Designing a Small Helical Binder for Peroxiredoxin Rv2238c/MT2298

Let's begin with the surface our binder covers on the target, peroxiredoxin Rv2238c/MT2298 from Tissierellia. It is made of two helical stretches and their neighbouring loops. A phenylalanine, a valine, prolines and threonines offer places for nonpolar packing, while acidic and basic side chains offer polar partners.

Here is the target: MSIIEKGQKAPEFDLTNQRGDHIKLSDYKGKYVLLSWHPLAFTPVCTDQMRDLEANYGFFTDHNTEVLGMSVDPQPSKKVWAETLCLSNLNILSDFKPLGEVSKAYGVWQEHSGSSGRAVVLVGPDGTVLWSHKYEDSIKPDIEKIKEIVSQCK

And here is our starting design, a minibinder of 65 residues: MSLERAVEILENAVDEAEENGEDPLELLRKVIAVILYVFRGDEDYEELREAAAEIYEEALYEEER

Backbone model:
């Protein structure tokens, strides 16, 4: 029900990105990982959310932080959407099969819509959650606030 | 994103739908909506909108044959 909190161990996952590559959380041991959930691809707020992350990808890289977009959309949809948005760096992962398994483990699943809510989780280098926030679906996460939080990590 | 790249994405969307087993018109509508949303306020917006309309009309014609 509630979003995963600071101090909890981040659940492992093995999901495909828009290109069909397998992306595991454990691949990023030693790095910070910013997990950014949205409800559904091809919608305006989700589009702006992903474009904010792509536009700031260099900032995250400079702060030893990997960034992953998350939703239940299947991999073929992620492929077309990523091409449409010209996502050169950002991986967007498909939590489709089993539907929403990862979003449920992180406490961001919305049963009424059959999709994840809008949420951000920052995972530290040892796999422990450092920060998390659940947004209303209509509210784009403030990219400058997220950058501030990341910049405060050591 | 350049106008040329945006038009290329639109032109490829029908082939992408067929490859994925999706309804070509439905996917094309979604891609058009996203691209026009991204281009809002761009000096090439109207040219892109016209190109998108032509691509959609061509796809509609092919479905009706």

Every structure and every effect on binding that we discuss is computed, with nothing measured at the bench.

At the start, the binder's first helix lays R5 against target C86, I9 against T84 and N20 against P76. Its E16 forms a salt bridge with target K79, but also sits near the like charge of E83. From the second helix, binder L27 meets target V80, K30 and V34 meet F42, V34 and I35 meet T84, and V38 meets R51. Binder Y37 rests on target P44, T47 and D48, with a hydrogen bond to D48. Each variant is made from the best design so far, which I call the reference, and is compared with it.

We begin with E22->M and V38->I. According to the prediction, they make the binder far better at holding the target. In a binder loop, E22 only grazes target S77, whereas methionine settles against both P76 and S77. On the second helix, isoleucine keeps the valine's contact with target R51. The added loop packing is a plausible cause, though we cannot separate the edits. Both go into the reference.

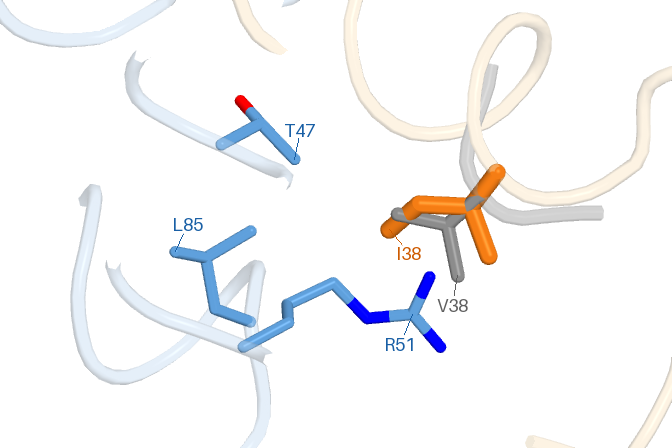
The V38->I edit is shown beside target T47, R51 and L85, with the old side chain in gray, the new one in orange and target residues in blue. Each close-up shows one of several predicted models, with close polar atoms joined by dashes; the description keeps to bonds found in a majority of the models.

With L27->F and I35->Y installed on the second helix, the binder is expected to prove far inferior. In the reference, L27 lies against target F42 and V80, and I35 against target T84. The variant cannot be placed on the target with confidence, so we have no new contacts to read. Perhaps one or both rings are too bulky here. We keep the reference.

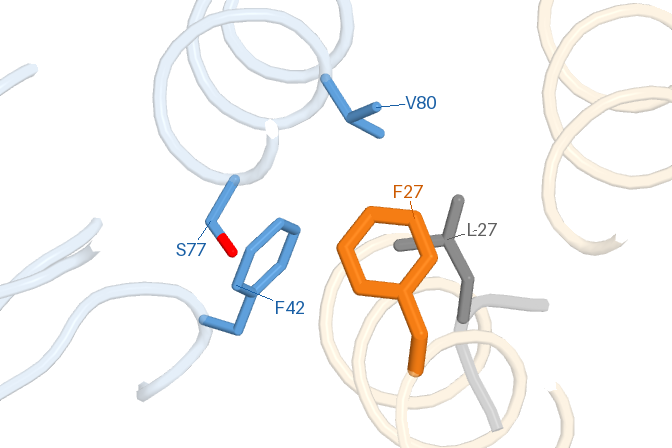
The L27->F edit is shown with target F42, S77 and V80.

Consider A51->R, on the binder's third helix. Relative to the reference, predicted affinity is raised. Neither the alanine nor the arginine makes a lasting contact with the target, so the contacts don't explain the gain. We carry the edit forward.

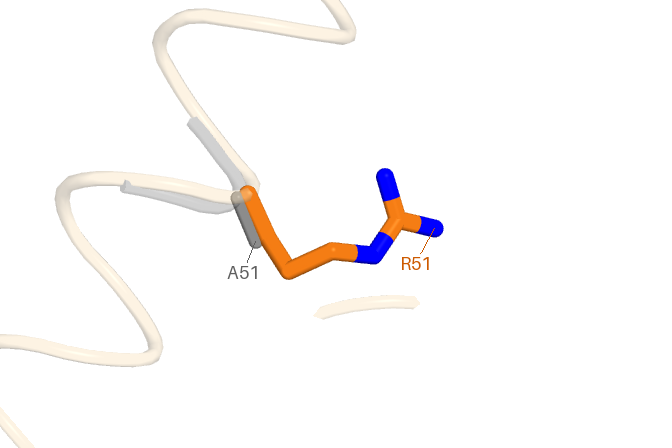
The binder's A51->R edit is shown, with no target residue near enough to draw.

Next, V31->A on the second helix is predicted to make the binder better at holding the target. Both side chains only brush target F42, V80 and T84, and the changes appear elsewhere. Binder M1 now meets target T84, I9 meets E83 and A13 meets V80. Binder E16 is no longer close to the negative charge of target E83, although M22 gives up target S77. A smaller side chain may let the first helix settle more snugly. The alanine stays.

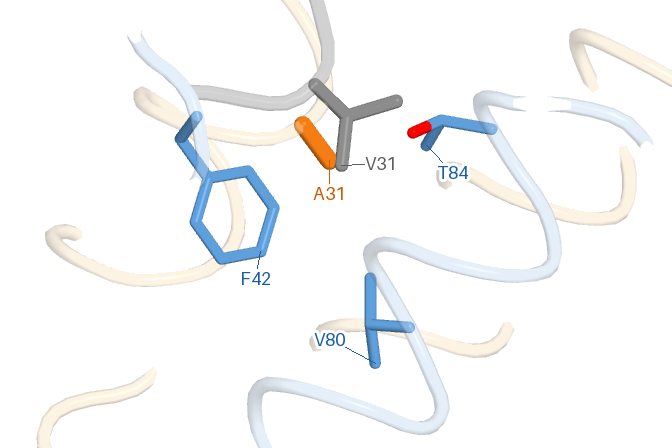
The V31->A edit is shown with target F42, V80 and T84.

With E16->V in the first helix, the prediction is for a roughly equivalent binder. Glutamate lies against target K79 and V80 and forms the salt bridge with K79, while valine touches P76 and V80. New nonpolar packing may make up for the lost charge pair. The reference keeps E16.

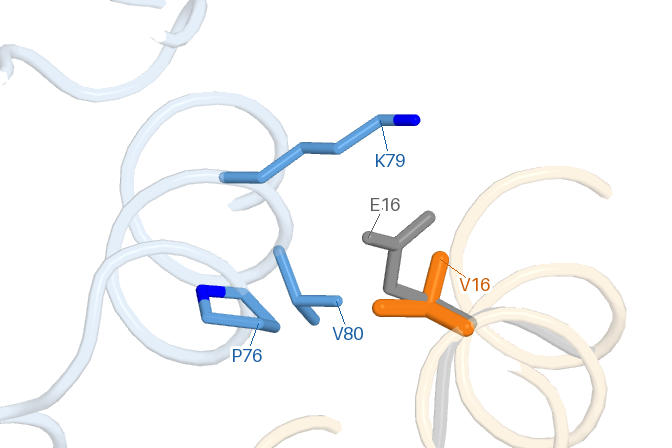
The E16->V edit is shown with target P76, K79 and V80.

Now take L27->W and V34->N, both on the second helix. Computed affinity falls far below that of the reference. Beforehand, L27 touches target F42 and V80, and V34 touches target F42, W81 and T84. Afterwards, no reliable binding arrangement emerges. Tryptophan may crowd its site, and asparagine may bring an unsatisfied amide among aromatic rings. Neither edit is kept.

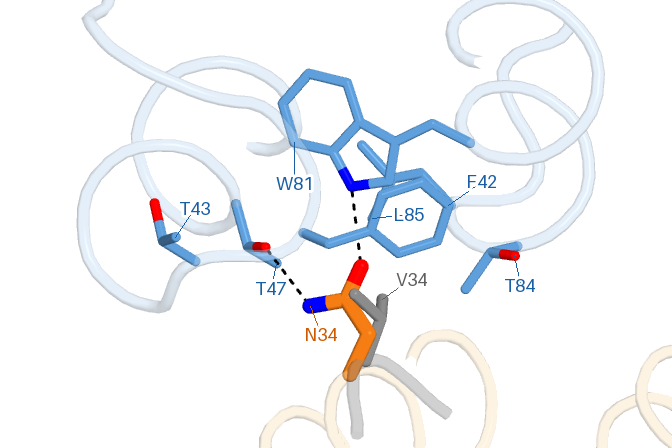
The V34->N edit is shown with target F42, T43, T47, W81, T84 and L85.

According to the prediction, E16->Q together with Y37->L makes the binder far worse at holding the target. The edits remove the charge that pairs with target K79, along with the ring and hydroxyl that engage target P44, T47 and D48. Where this variant would sit is uncertain. Since valine is tolerated at binder position 16, I suspect the loss of tyrosine, though glutamine is not tested alone. The reference stands.

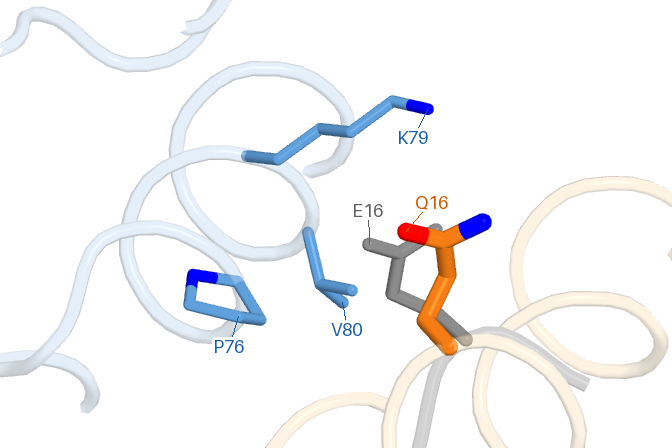
The E16->Q edit is shown with target P76, K79 and V80.

Install R5->K and L27->W, and the modelled binder is greatly inferior. Binder R5 only skims target E83, while lysine rests on C86. At position 27, tryptophan keeps target F42 but trades V80 for S77. Meanwhile, binder M1 loses target T84, A13 and E16 lose target V80, and E16 again approaches the like charge of target E83. One reading is that the large ring props the first helix away from the target, though the lysine may contribute. We leave both behind.

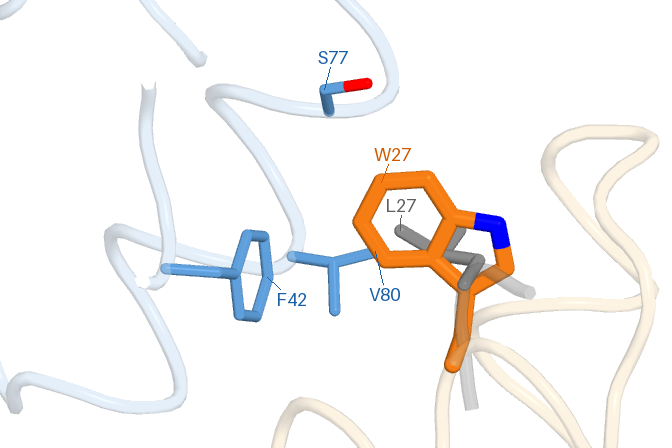
The L27->W edit is shown with target F42, S77 and V80.

Consider I9->H with Y37->F. Relative to the reference, predicted affinity is sharply lowered. On the first helix, I9 normally lies against target E83 and T84, and histidine is more polar and differently shaped. Phenylalanine keeps the ring at binder position 37 but cannot supply the hydroxyl's hydrogen bond to target D48. With no trustworthy structure for this complex, either edit could be responsible, and the reference is unchanged.

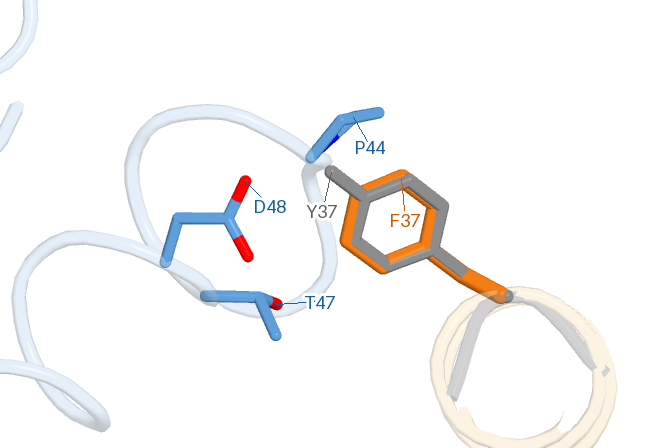
The Y37->F edit is shown with target P44, T47 and D48.

The pair N12->F and R65->Q is predicted to improve the binder's hold on the target. On the first helix, N12 has no consistent partner, but phenylalanine spreads across target K79, V80 and E83. Binder R5 also gains a salt bridge with target E83. Position 65, at the binder's tail, makes no stable contact either way. The ring is the likelier contributor, since it can cover the valine and the carbon stems of the charged side chains, but the edits are not separated. Both are carried forward.

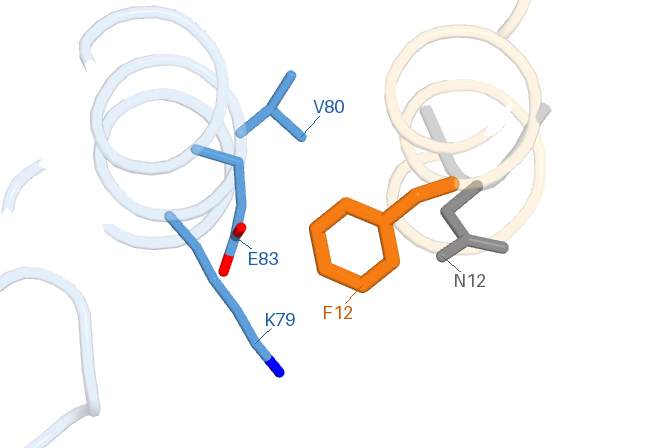
The N12->F edit is shown with target K79, V80 and E83.

With V34->A and I35->L installed on the second helix, we have a binder predicted to be superior. Valine touches target F42, W81 and T84, while alanine touches only F42. Leucine keeps the isoleucine's contact with target T84, and binder I38 leaves target R51 and picks up T84. So a residue can lose contacts while the design improves, possibly because the helix as a whole sits better. The pair joins the reference.

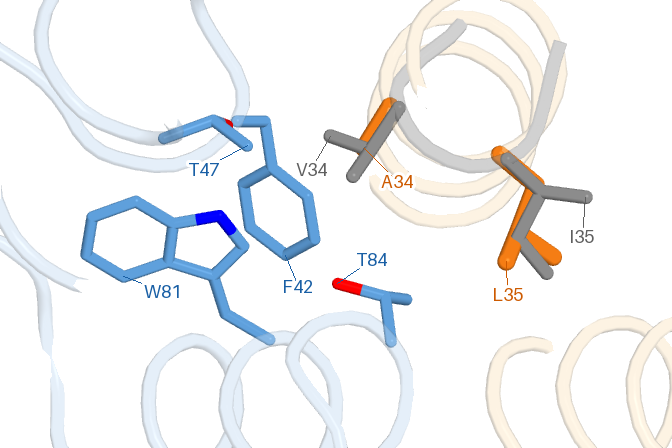
The V34->A and I35->L edits are shown with target F42, T47, W81 and T84.

Turn to N20->M and K30->V. Modelled affinity is much lower than for the reference. On the first helix, N20 rests on target P76, and on the second, K30 rests on target F42. The variant has no dependable placement. Lysine's long carbon chain may reach the ring in a way that short, branched valine cannot, but the methionine could also be at fault. We take neither.

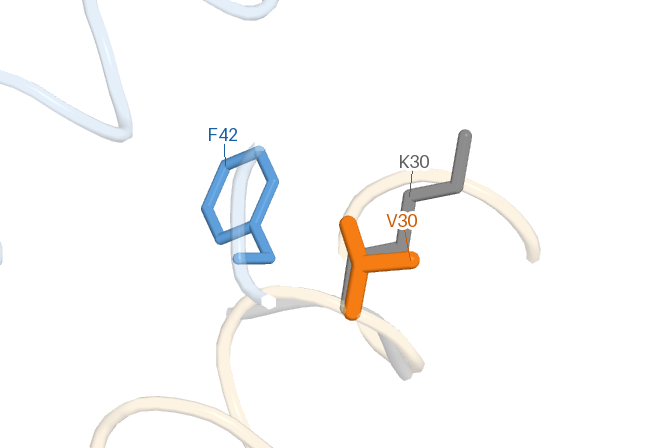
The K30->V edit is shown with target F42.

According to the prediction, E46->G leaves the binder about as good as before at holding the target. This position is on the binder's third helix, and neither glutamate nor glycine engages the target consistently, which fits the neutral result. The reference keeps its glutamate.

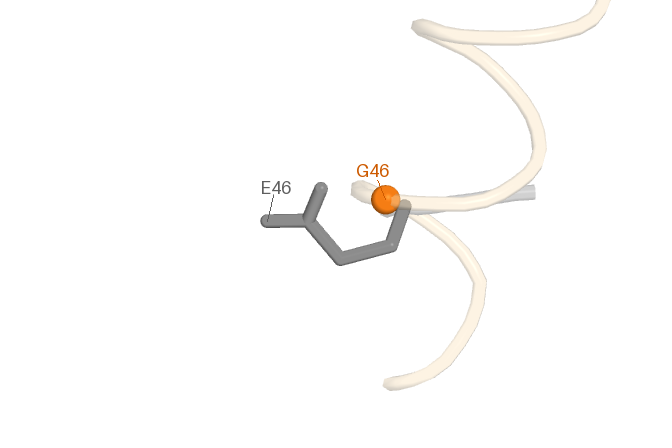
The E46->G edit is shown, with no target residue near enough to draw.

With R5->N and I9->Q in the first helix, the binder is expected to be far inferior. Asparagine loses the salt bridge to target E83 and finds no regular partner. Glutamine still touches target E83 but lacks the isoleucine's contact with T84. The binder also shifts on the surface, with its E16 leaving target P76 and its I38 leaving target T47. This suggests that the original pair helps position the whole binder, and we retain it.

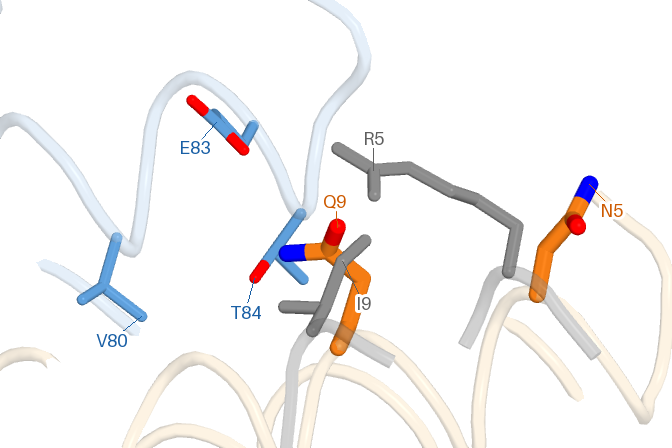
The I9->Q and R5->N edits are shown with target V80, E83 and T84.

Consider M1->F, in the loop that begins the binder. Relative to the reference, predicted affinity is lowered. Both side chains lie against target T84 and C86, so the contacts offer no explanation. Flexible methionine may simply fit more comfortably than a rigid ring. M1 stays.

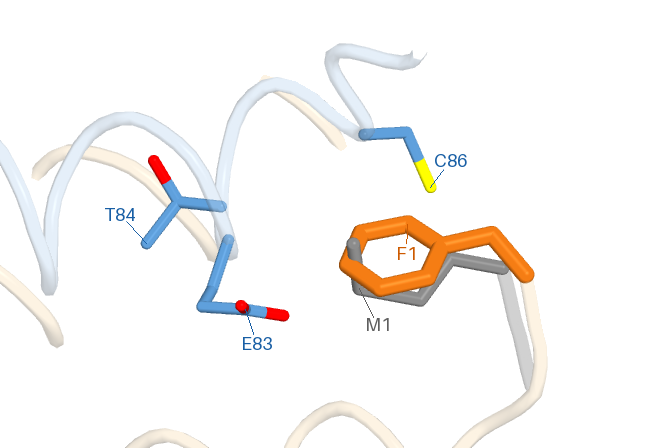
The M1->F edit is shown with target E83, T84 and C86.

Together, A34->V and Y37->F are predicted to make the binder worse at holding the target. Valine adds target T84 to the alanine's contact with F42. Phenylalanine still covers target P44, T47 and D48, but the hydrogen bond is gone, and binder I38 loses target T47 and T84. The missing bond, the extra bulk at position 34, or both could account for this. The reference remains as it is.

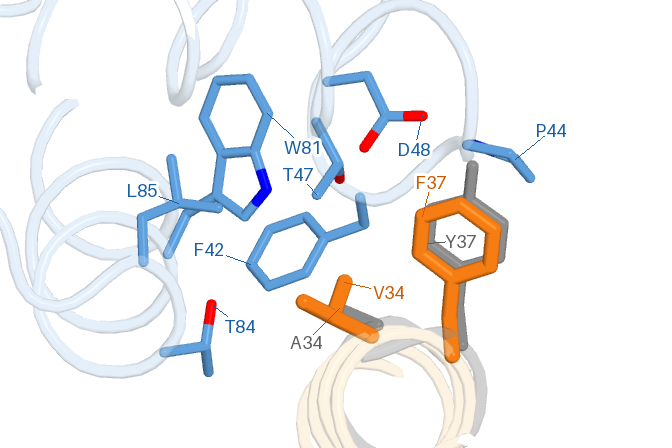
The Y37->F and A34->V edits are shown with target F42, P44, T47, D48, W81, T84 and L85.

With N20->Q installed on the first helix, the binder is computed to be about equivalent. Glutamine carries the same amide on a slightly longer stem and rests on target P76 just as asparagine does, so the extra reach appears to add little. We keep N20.

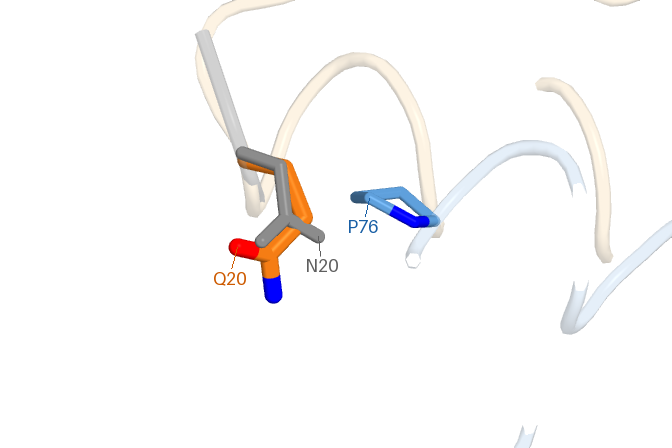
The N20->Q edit is shown with target P76.

Our best design overall therefore carries N12->F, E22->M, V31->A, V34->A, I35->L, V38->I, A51->R and R65->Q. It is predicted to bind far better than the starting design, and its interface is modelled with confidence.

Here is its sequence: MSLERAVEILEFAVDEAEENGMDPLELLRKAIAALLYIFRGDEDYEELRERAAEIYEEALYEEEQ

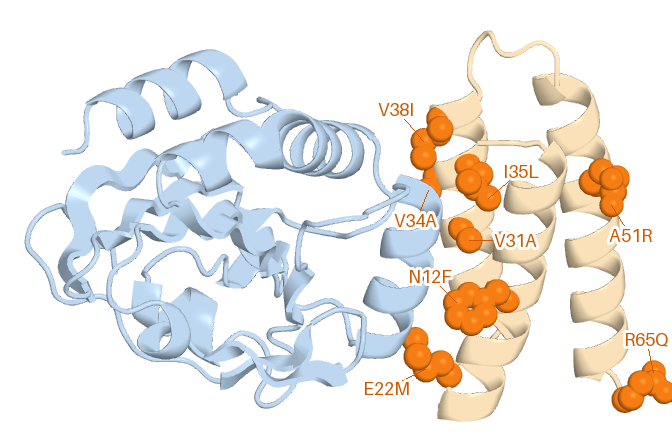
The whole final complex is shown with the target in pale blue, the binder in pale orange and the side chains that differ from the start as orange spheres.

So what does this target want from a binder? The predictions favor nonpolar packing over target F42, V80 and T84, with close attention to size. On the binder's second helix, that means medium aliphatic side chains at L27, L35 and I38, the long stem of K30, and small alanines at 31 and 34, with the most direct evidence at 31. Along the first helix and its flanking loops, they favor a flexible M1, nonpolar I9 and A13, a ring at 12 across target K79, V80 and E83, and M22 against target P76.

Around that packing, the favored design pairs binder R5 with target E83 and binder E16 with target K79, and hydrogen-bonds binder Y37 to target D48. There is some freedom, since the binder tolerates valine at 16, glutamine at 20 and glycine at 46.

The predictions disfavor phenylalanine at binder position 1. They also argue against large rings at 27 and 35, polar replacements at 9 and 34, shortening R5 or K30, and giving up the tyrosine at 37, although each of those cautions comes from edits made in pairs.